Tuning a nanobody against an Acinetobacter CDI immunity protein

The target is a CDI immunity protein domain-containing protein from Acinetobacter.

Target sequence: MWLENVQNYYFVNGYHDLYHILKETISTNKMNYLNILFHISNGYGITSSEGCGFGLEQDYDHPEEFINIQFFMGDMQSSTMELCNFFETLVKTSECYLDTYPTDKKKIHEYIDKIRQKYT

Starting nanobody, numbered sequentially rather than by an antibody scheme: EVQLVESGGGLVQPGRSLTLSCAASGFNIKYYHMGWYRQAPGKQRELVAAIDFFGTDYIDSVRGRFTISRDNAKNSIYLQMNSLRPEDTALYYCARLNQYSFEDVEVDYWGQGTQVTVSS

Co-folded model of the target and the binder:
Amino acid sequence: MWLENVQNYYFVNGYHDLYHILKETISTNKMNYLNILFHISNGYGITSSEGCGFGLEQDYDHPEEFINIQFFMGDMQSSTMELCNFFETLVKTSECYLDTYPTDKKKIHEYIDKIRQKYT
Amino acid sequence: EVQLVESGGGLVQPGRSLTLSCAASGFNIKYYHMGWYRQAPGKQRELVAAIDFFGTDYIDSVRGRFTISRDNAKNSIYLQMNSLRPEDTALYYCARLNQYSFEDVEVDYWGQGTQVTVSS
Repeated sequence: MWLENVQNYYFVNGYHDLYHILKETISTNKMNYLNILFHISNGYGITSSEGCGFGLEQDYDHPEEFINIQFFMGDMQSSTMELCNFFETLVKTSECYLDTYPTDKKKIHEYIDKIRQKYT
Repeated sequence: EVQLVESGGGLVQPGRSLTLSCAASGFNIKYYHMGWYRQAPGKQRELVAAIDFFGTDYIDSVRGRFTISRDNAKNSIYLQMNSLRPEDTALYYCARLNQYSFEDVEVDYWGQGTQVTVSS
């Protein structure tokens, strides 16, 4: 699976929760990577099949209260992640994705540009 | 305040090399697409080279001769220009791009320009 090629980047930086949420969501065919970026680009987080995930501003009753990524595992909050680090991680992950699926370059750029405008 | 300051232009003989620099301030270049444009006398300003999150792109007339690069630590981009020709004579501008697409590039901010003149 292509995502394993970027696993070391995630683990060295302590982004284990994000890696596992993405891996579970993709490997179970709940969402593919383009669908994930599309949702994120519109301000929505994702939830894996096992009920682990994160929210973004549109998942909040009051979007202005959203300040960073808070990962949940079922009903328990786990790690957090700053928005700039979240964006940089998505860029790194997208580089890895494009090594396998280069024909998706235009869509990846479109979604990453929207995410940049929101979170940097 | 966003500023882009170009340097490194000059008068050179055909076949020689120049390196242009663009120092950015007021923003972090690692979060933006950046480019070099040029404007010859009586011509429209044209994109020469662009650098985005995932790679570089060039117009055909400079491909293989010019190289755009980025140094995030210095908040700067560069244009290495080799094998210069008289037709490369132009005012060269650094630019911050708002939107990635070589066919649909939108420029947020321009530098003041640095003159490159190639003549015997």

All structures and outcomes here are computed, and none has been measured in an experiment.

1. What does Y31V/D52T, in CDR1 and CDR2, do to the starting design? It makes a poorer predicted binder, so the start remains the baseline. The binder's Y31 rests against target F87, E88 and T120 and hydrogen-bonds to E88, while its D52 only grazes target H109. The variant cannot be placed reliably, but valine has neither the reach nor the hydroxyl of tyrosine, which may explain the loss.

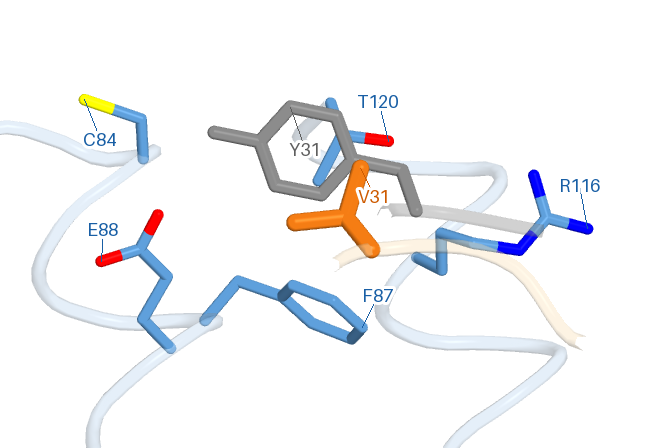
Y31V near target C84, F87, E88, R116 and T120, with the old side chain in gray, the new one in orange and target residues in blue. Each close-up shows one of several predicted models, with close polar atoms joined by dashes; the description keeps to bonds found in a majority of the models.

2. How does D52E/F53Y, both in CDR2, fare? This is a better predicted binder and becomes the baseline. Glutamate, one carbon longer than aspartate, forms a salt bridge with target K105 and both packs and hydrogen-bonds with H109. The binder's Y53 keeps the ring contacts with target F87 and I112, loses V91, and adds hydrogen bonds to D113 and R116. Both substitutions find new polar partners, so either could be responsible.

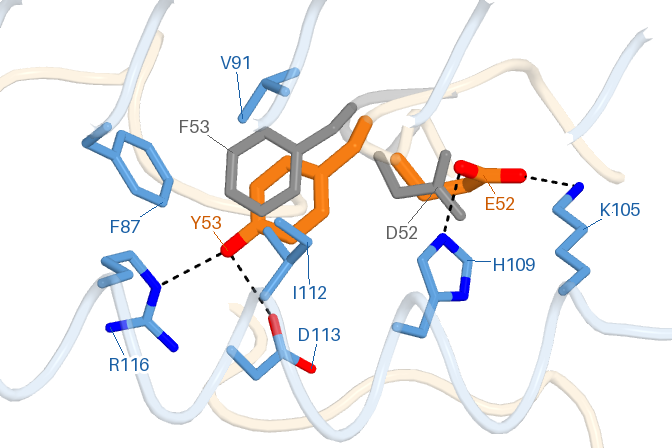
D52E and F53Y with target F87, K105, H109, I112, D113 and R116.

3. What about Y32F/Y100T, in CDR1 and CDR3? The result is a far poorer predicted binder, with no dependable model of the complex. In the baseline, binder Y32 lies against target R116, and binder Y100 meets target H109 through packing and a backbone hydrogen bond. Losing the first tyrosine's hydroxyl or the second's ring could be to blame.

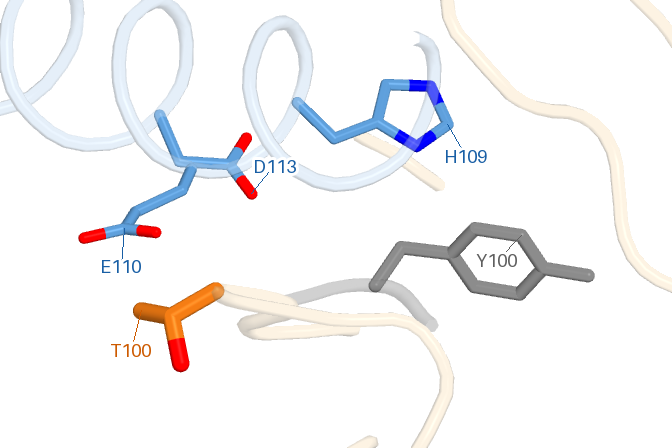
Y100T, overlaid on the earlier design's pose, with target H109, E110 and D113.

4. What comes of H33S/E103D, in CDR1 and CDR3? The pair gives a better predicted binder, and both substitutions are kept. The binder's H33 packs against target H109 and hydrogen-bonds to D113, whereas serine only brushes H109. Neither acid at binder position 103 holds a steady contact at this step. Elsewhere, binder Y53 gains packing with target V91 and H109, and binder N98 gains a backbone hydrogen bond to target Q117. Perhaps the smaller serine lets the surrounding loops settle closer.

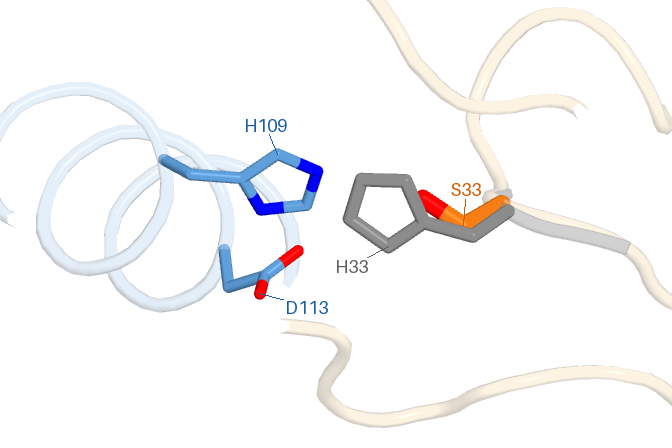
H33S beside target H109 and D113.

5. Where does Y32M/E52D, in CDR1 and CDR2, lead? It leads to a far poorer predicted binder whose placement is uncertain. Methionine replaces the ring lying against target R116, and aspartate shortens the side chain that bridges to target K105. The starting design's aspartate lacks that salt bridge, so reach is plausibly part of the problem.

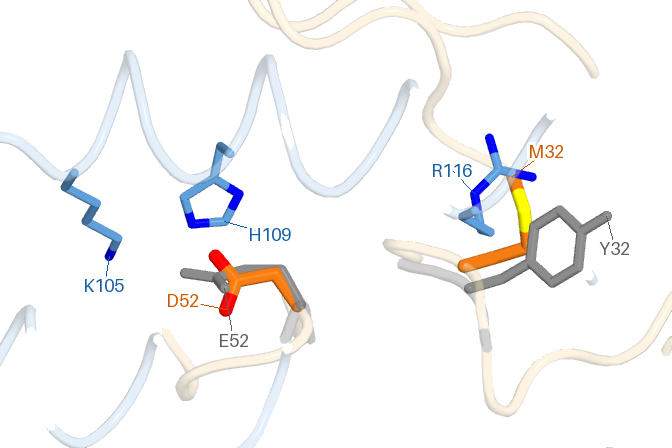
Y32M and E52D with target K105, H109 and R116.

6. How does CDR1 respond to Y31F/Y32K? The variant is a far poorer predicted binder and has no trustworthy pose. Phenylalanine lacks the hydroxyl that binder Y31 offers to target E88, and lysine would put a positive charge where binder Y32 meets target R116. A lost hydrogen bond and charge repulsion are both reasonable suspects.

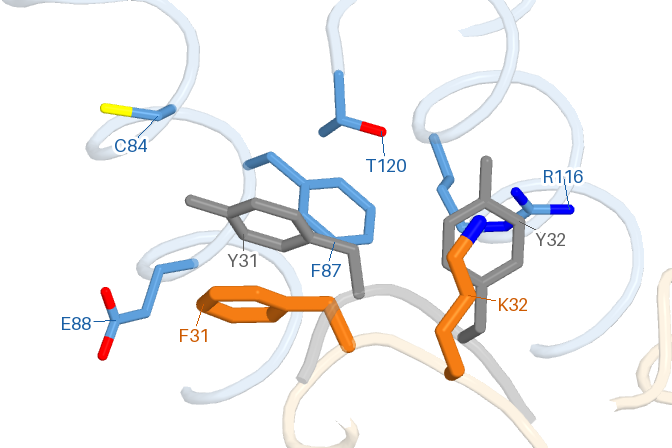
Y31F and Y32K with target F87, E88, R116 and T120.

7. What happens with Y31R/N98D, in CDR1 and CDR3? This step yields a poorer predicted binder. Each new residue forms a salt bridge, binder R31 with target E88 and binder D98 with target R116, and position 98 keeps its backbone hydrogen bonds. However, arginine retains packing only with target F87, giving up the tyrosine's packing with E88, R116 and T120. Matching charges apparently does not make up for the ring's broad fit.

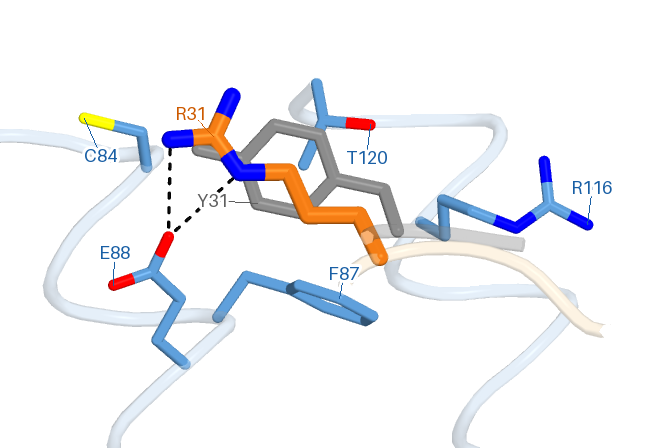
Y31R among target F87, E88, R116 and T120.

8. How does F54H/N98H, in CDR2 and CDR3, turn out? It is a far poorer predicted binder, and its position on the target is unresolved. The baseline's F54 sits in a largely hydrophobic patch made of target V91, S94, E95, L98, I108 and H109, which probably suits polar histidine less well. The other histidine may disturb the hydrogen bonds from binder N98 to target R116 and Q117.

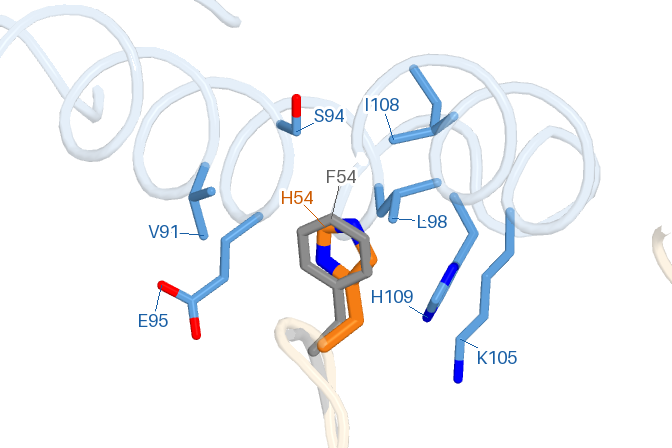
F54H, overlaid on the earlier design's pose, with target V91, S94, E95, L98, I108 and H109.

9. What is the effect of N28D/N98R, in CDR1 and CDR3? A far poorer predicted binder results. Binder position 28 has no lasting contact before or after. At position 98, arginine keeps a backbone hydrogen bond to target R116 but loses asparagine's other hydrogen bonds to R116 and Q117. That loss, with a positive charge placed near R116, seems the likelier cause.

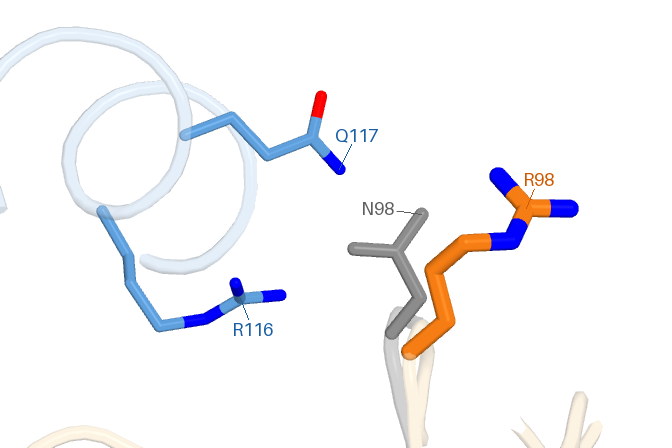
N98R next to target R116 and Q117.

10. What does Q99K/S101N, both in CDR3, bring? It produces a better predicted binder, which takes over as the baseline. Where binder S101 hardly reaches target K106, asparagine packs against it and hydrogen-bonds to its backbone. The binder's K99 only skims target D113 and R116, much as glutamine skims D113, and binder Y53 and Y100 lose their packing with target H109. The contacts point toward N101, although the step does not isolate it.

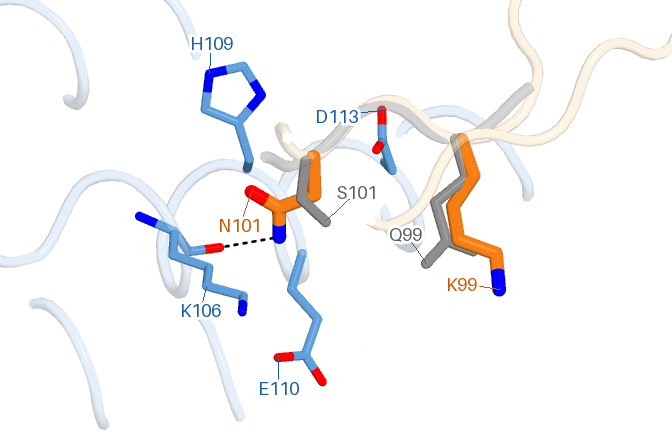
Q99K and S101N with target K106, H109, E110 and D113.

11. How does CDR3 take N98W/N101K? The design becomes a far poorer predicted binder, without a convincing complex. Tryptophan may be too bulky where binder N98 fits against target Q117. Lysine would replace the asparagine that contacts target K106 with a charge likely to repel it.

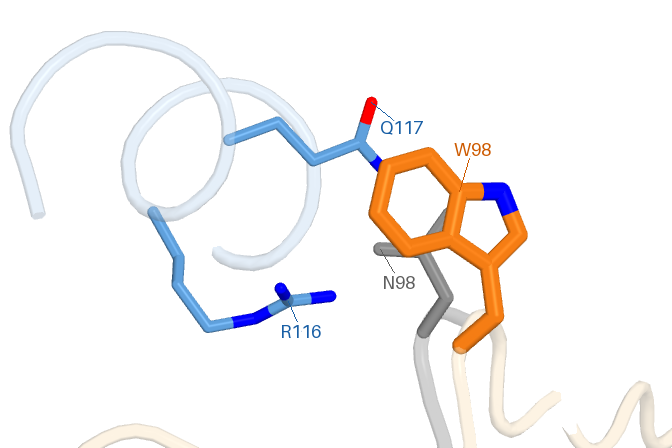
N98W beside target R116 and Q117.

12. What follows from Y32L/D103Y, in CDR1 and CDR3? This variant is a far poorer predicted binder and cannot be positioned with confidence. In the current baseline, binder D103 forms a salt bridge with target K106, which neutral tyrosine cannot make. Leucine, meanwhile, lacks the flat aromatic face that binder Y32 can present to target R116. Either loss could matter.

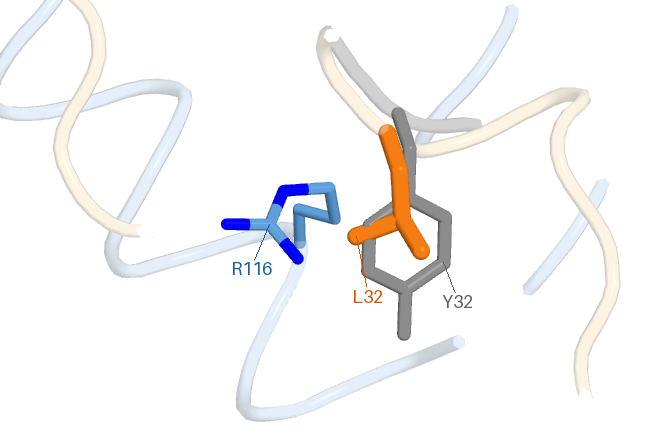
Y32L next to target R116.

13. How does Y32N/Y53L, in CDR1 and CDR2, compare with the baseline? It comes out a far poorer predicted binder, with no reliable structure to inspect. The binder's Y53 packs against target F87, V91, I112 and D113 while hydrogen-bonding to D113 and R116, and leucine could supply only packing. Asparagine also offers target R116 less surface than binder Y32 does, which may add to the cost.

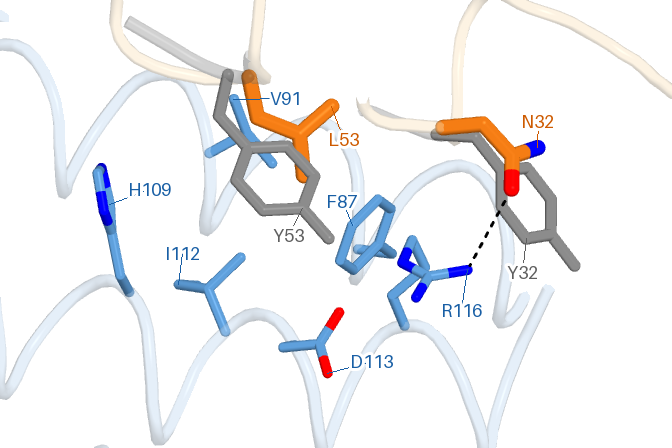
Y32N and Y53L with target F87, V91, I112, D113 and R116.

14. What does Y31L/Y32D do in CDR1? It gives a far poorer predicted binder. Leucine still touches target F87 and E88 but loses the E88 hydrogen bond and the packing with R116 and T120. Aspartate trades the tyrosine's packing against target R116 for a salt bridge. Binder Y53 and Y100 pick up some packing, yet these gains do not appear to replace the CDR1 rings.

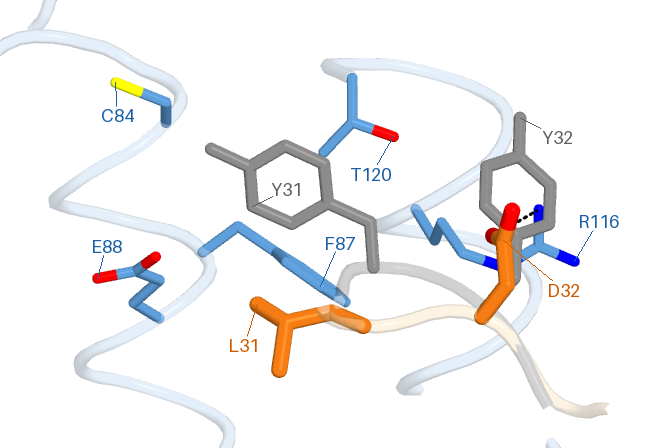
Y31L and Y32D with target F87, E88, R116 and T120.

15. What about Y53K/K99Y, in CDR2 and CDR3? The swap makes a far poorer predicted binder with an uncertain pose. Binder K99 has little contact to lose, so suspicion falls mainly on position 53. Lysine there would remove the ring from target F87, V91 and I112 and bring a positive charge near R116.

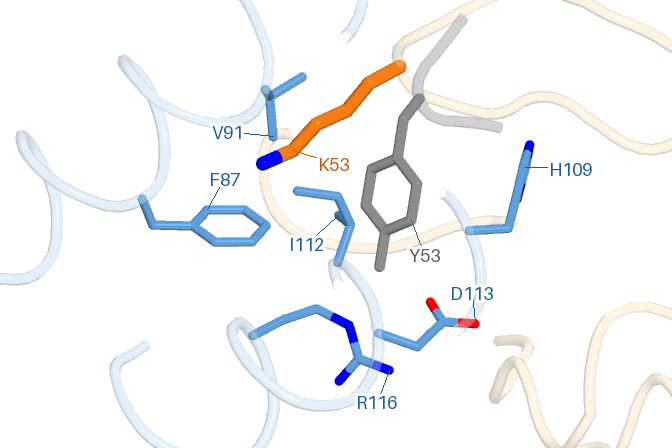
Y53K, overlaid on the earlier design's pose, with target F87, V91, I112, D113 and R116.

16. How does E52D/Y100F, in CDR2 and CDR3, fare? Conservative as both substitutions are, this is a far poorer predicted binder. Aspartate keeps the contacts with target H109 but loses the K105 salt bridge. The binder's F100 gains packing with target H109 and keeps its backbone hydrogen bond there, but loses the one to D113. Binder Y53 also stops packing against target D113, suggesting that small changes can shift the wider fit.

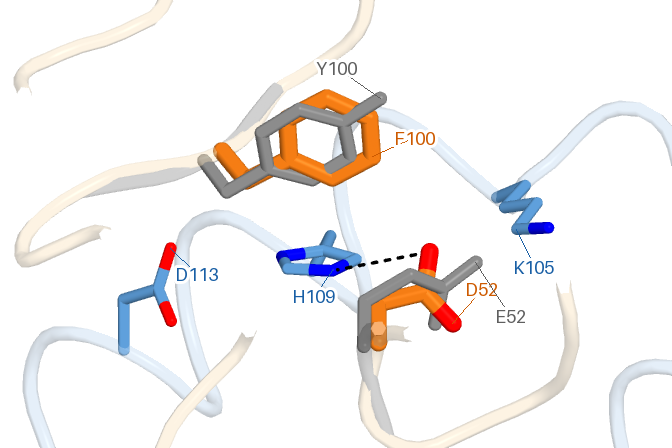
E52D and Y100F with target K105, H109 and D113.

17. What comes of F54L/N101Y, in CDR2 and CDR3? The outcome is a far poorer predicted binder that finds no clear seat on the target. Leucine is hydrophobic but may not fill the patch around target V91, L98 and I108 as phenylalanine does. Tyrosine may be too large to copy the hydrogen bond from binder N101 to the backbone of target K106.

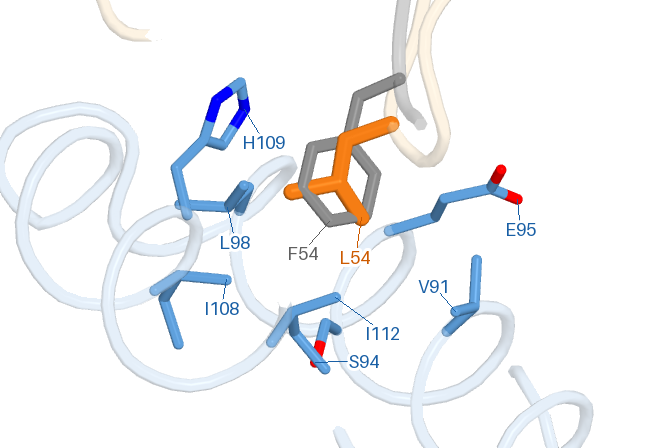
F54L among target V91, S94, E95, L98, I108, H109 and I112.

18. Where does Y53F/Y100R, in CDR2 and CDR3, leave the design? It ends up a far poorer predicted binder, too uncertain in structure to read new contacts from. Returning to phenylalanine removes the hydroxyl that lets binder Y53 hydrogen-bond to target D113 and R116. Arginine might also unsettle the loop where binder Y100 makes backbone hydrogen bonds to target H109 and D113.

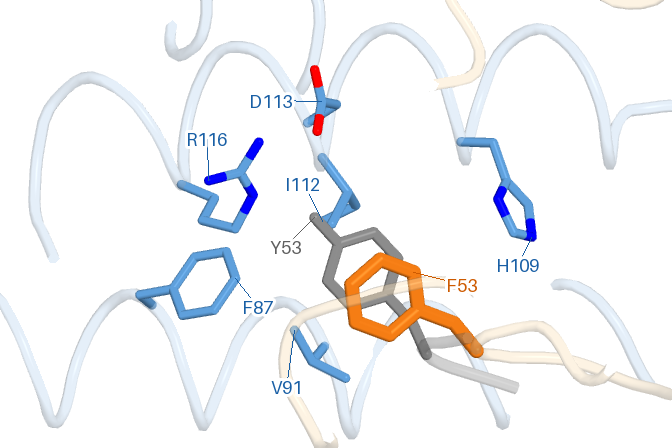
Y53F with target F87, V91, I112, D113 and R116.

19. What happens with Y32E/Y53K, in CDR1 and CDR2? This pair is a far poorer predicted binder, with no well-defined complex. Glutamate could in principle pair with target R116, and lysine with target D113. Both replace rings that lie against the target, though, and complementary charge again seems an inadequate substitute.

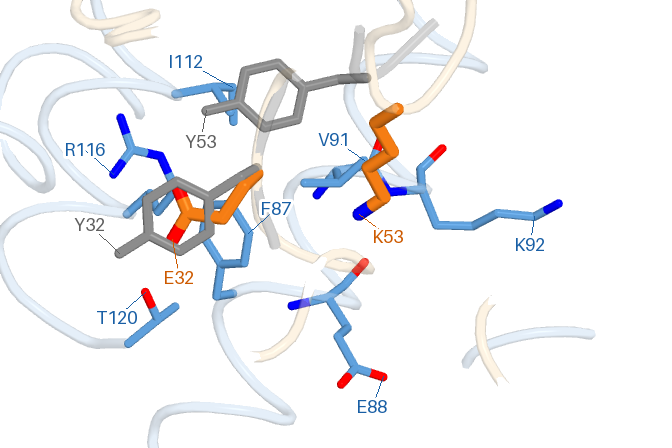
Y32E and Y53K, overlaid on the earlier design's pose, with target F87, E88, V91, I112 and R116.

The best design is the baseline from step 10, which carries H33S/D52E/F53Y/Q99K/S101N/E103D. It is a far better predicted binder than the start, and its interface is modelled with confidence.

Final sequence: EVQLVESGGGLVQPGRSLTLSCAASGFNIKYYSMGWYRQAPGKQRELVAAIEYFGTDYIDSVRGRFTISRDNAKNSIYLQMNSLRPEDTALYYCARLNKYNFDDVEVDYWGQGTQVTVSS

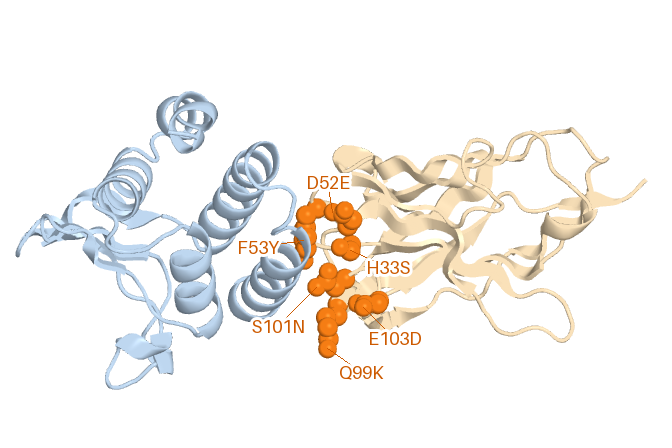
The final complex, with the target in pale blue, the binder in pale orange and side chains that differ from the start as orange spheres.

So what does this target want from a binder? The predictions favor an aromatic core laid across its mostly helical site. Binder Y31 covers target F87, E88, R116 and T120, and binder Y32 lies against R116. Binder F54 fills the hydrophobic patch around target V91, L98 and I108. Tyrosine suits position 53, where its ring meets target F87, V91 and I112 and its hydroxyl can reach D113 and R116.

Around that core, the predictions favor polar side chains of suitable length. Binder K30, E52 and D103 form salt bridges with target E88, K105 and K106, respectively. Compact asparagines fit at binder position 98, beside target R116 and Q117, and at 101, beside target K106. Binder Y100 adds backbone hydrogen bonds to target H109 and D113, and a small serine at 33 may give its neighbors room.

The changes to avoid, as modelled, are trading the core rings for aliphatic or charged side chains, stripping tyrosine hydroxyls, shortening binder E52, and putting bulky or positive residues at 98 or 101. Every step changes two residues, so these preferences are inferred from pairs and are not established for any single position.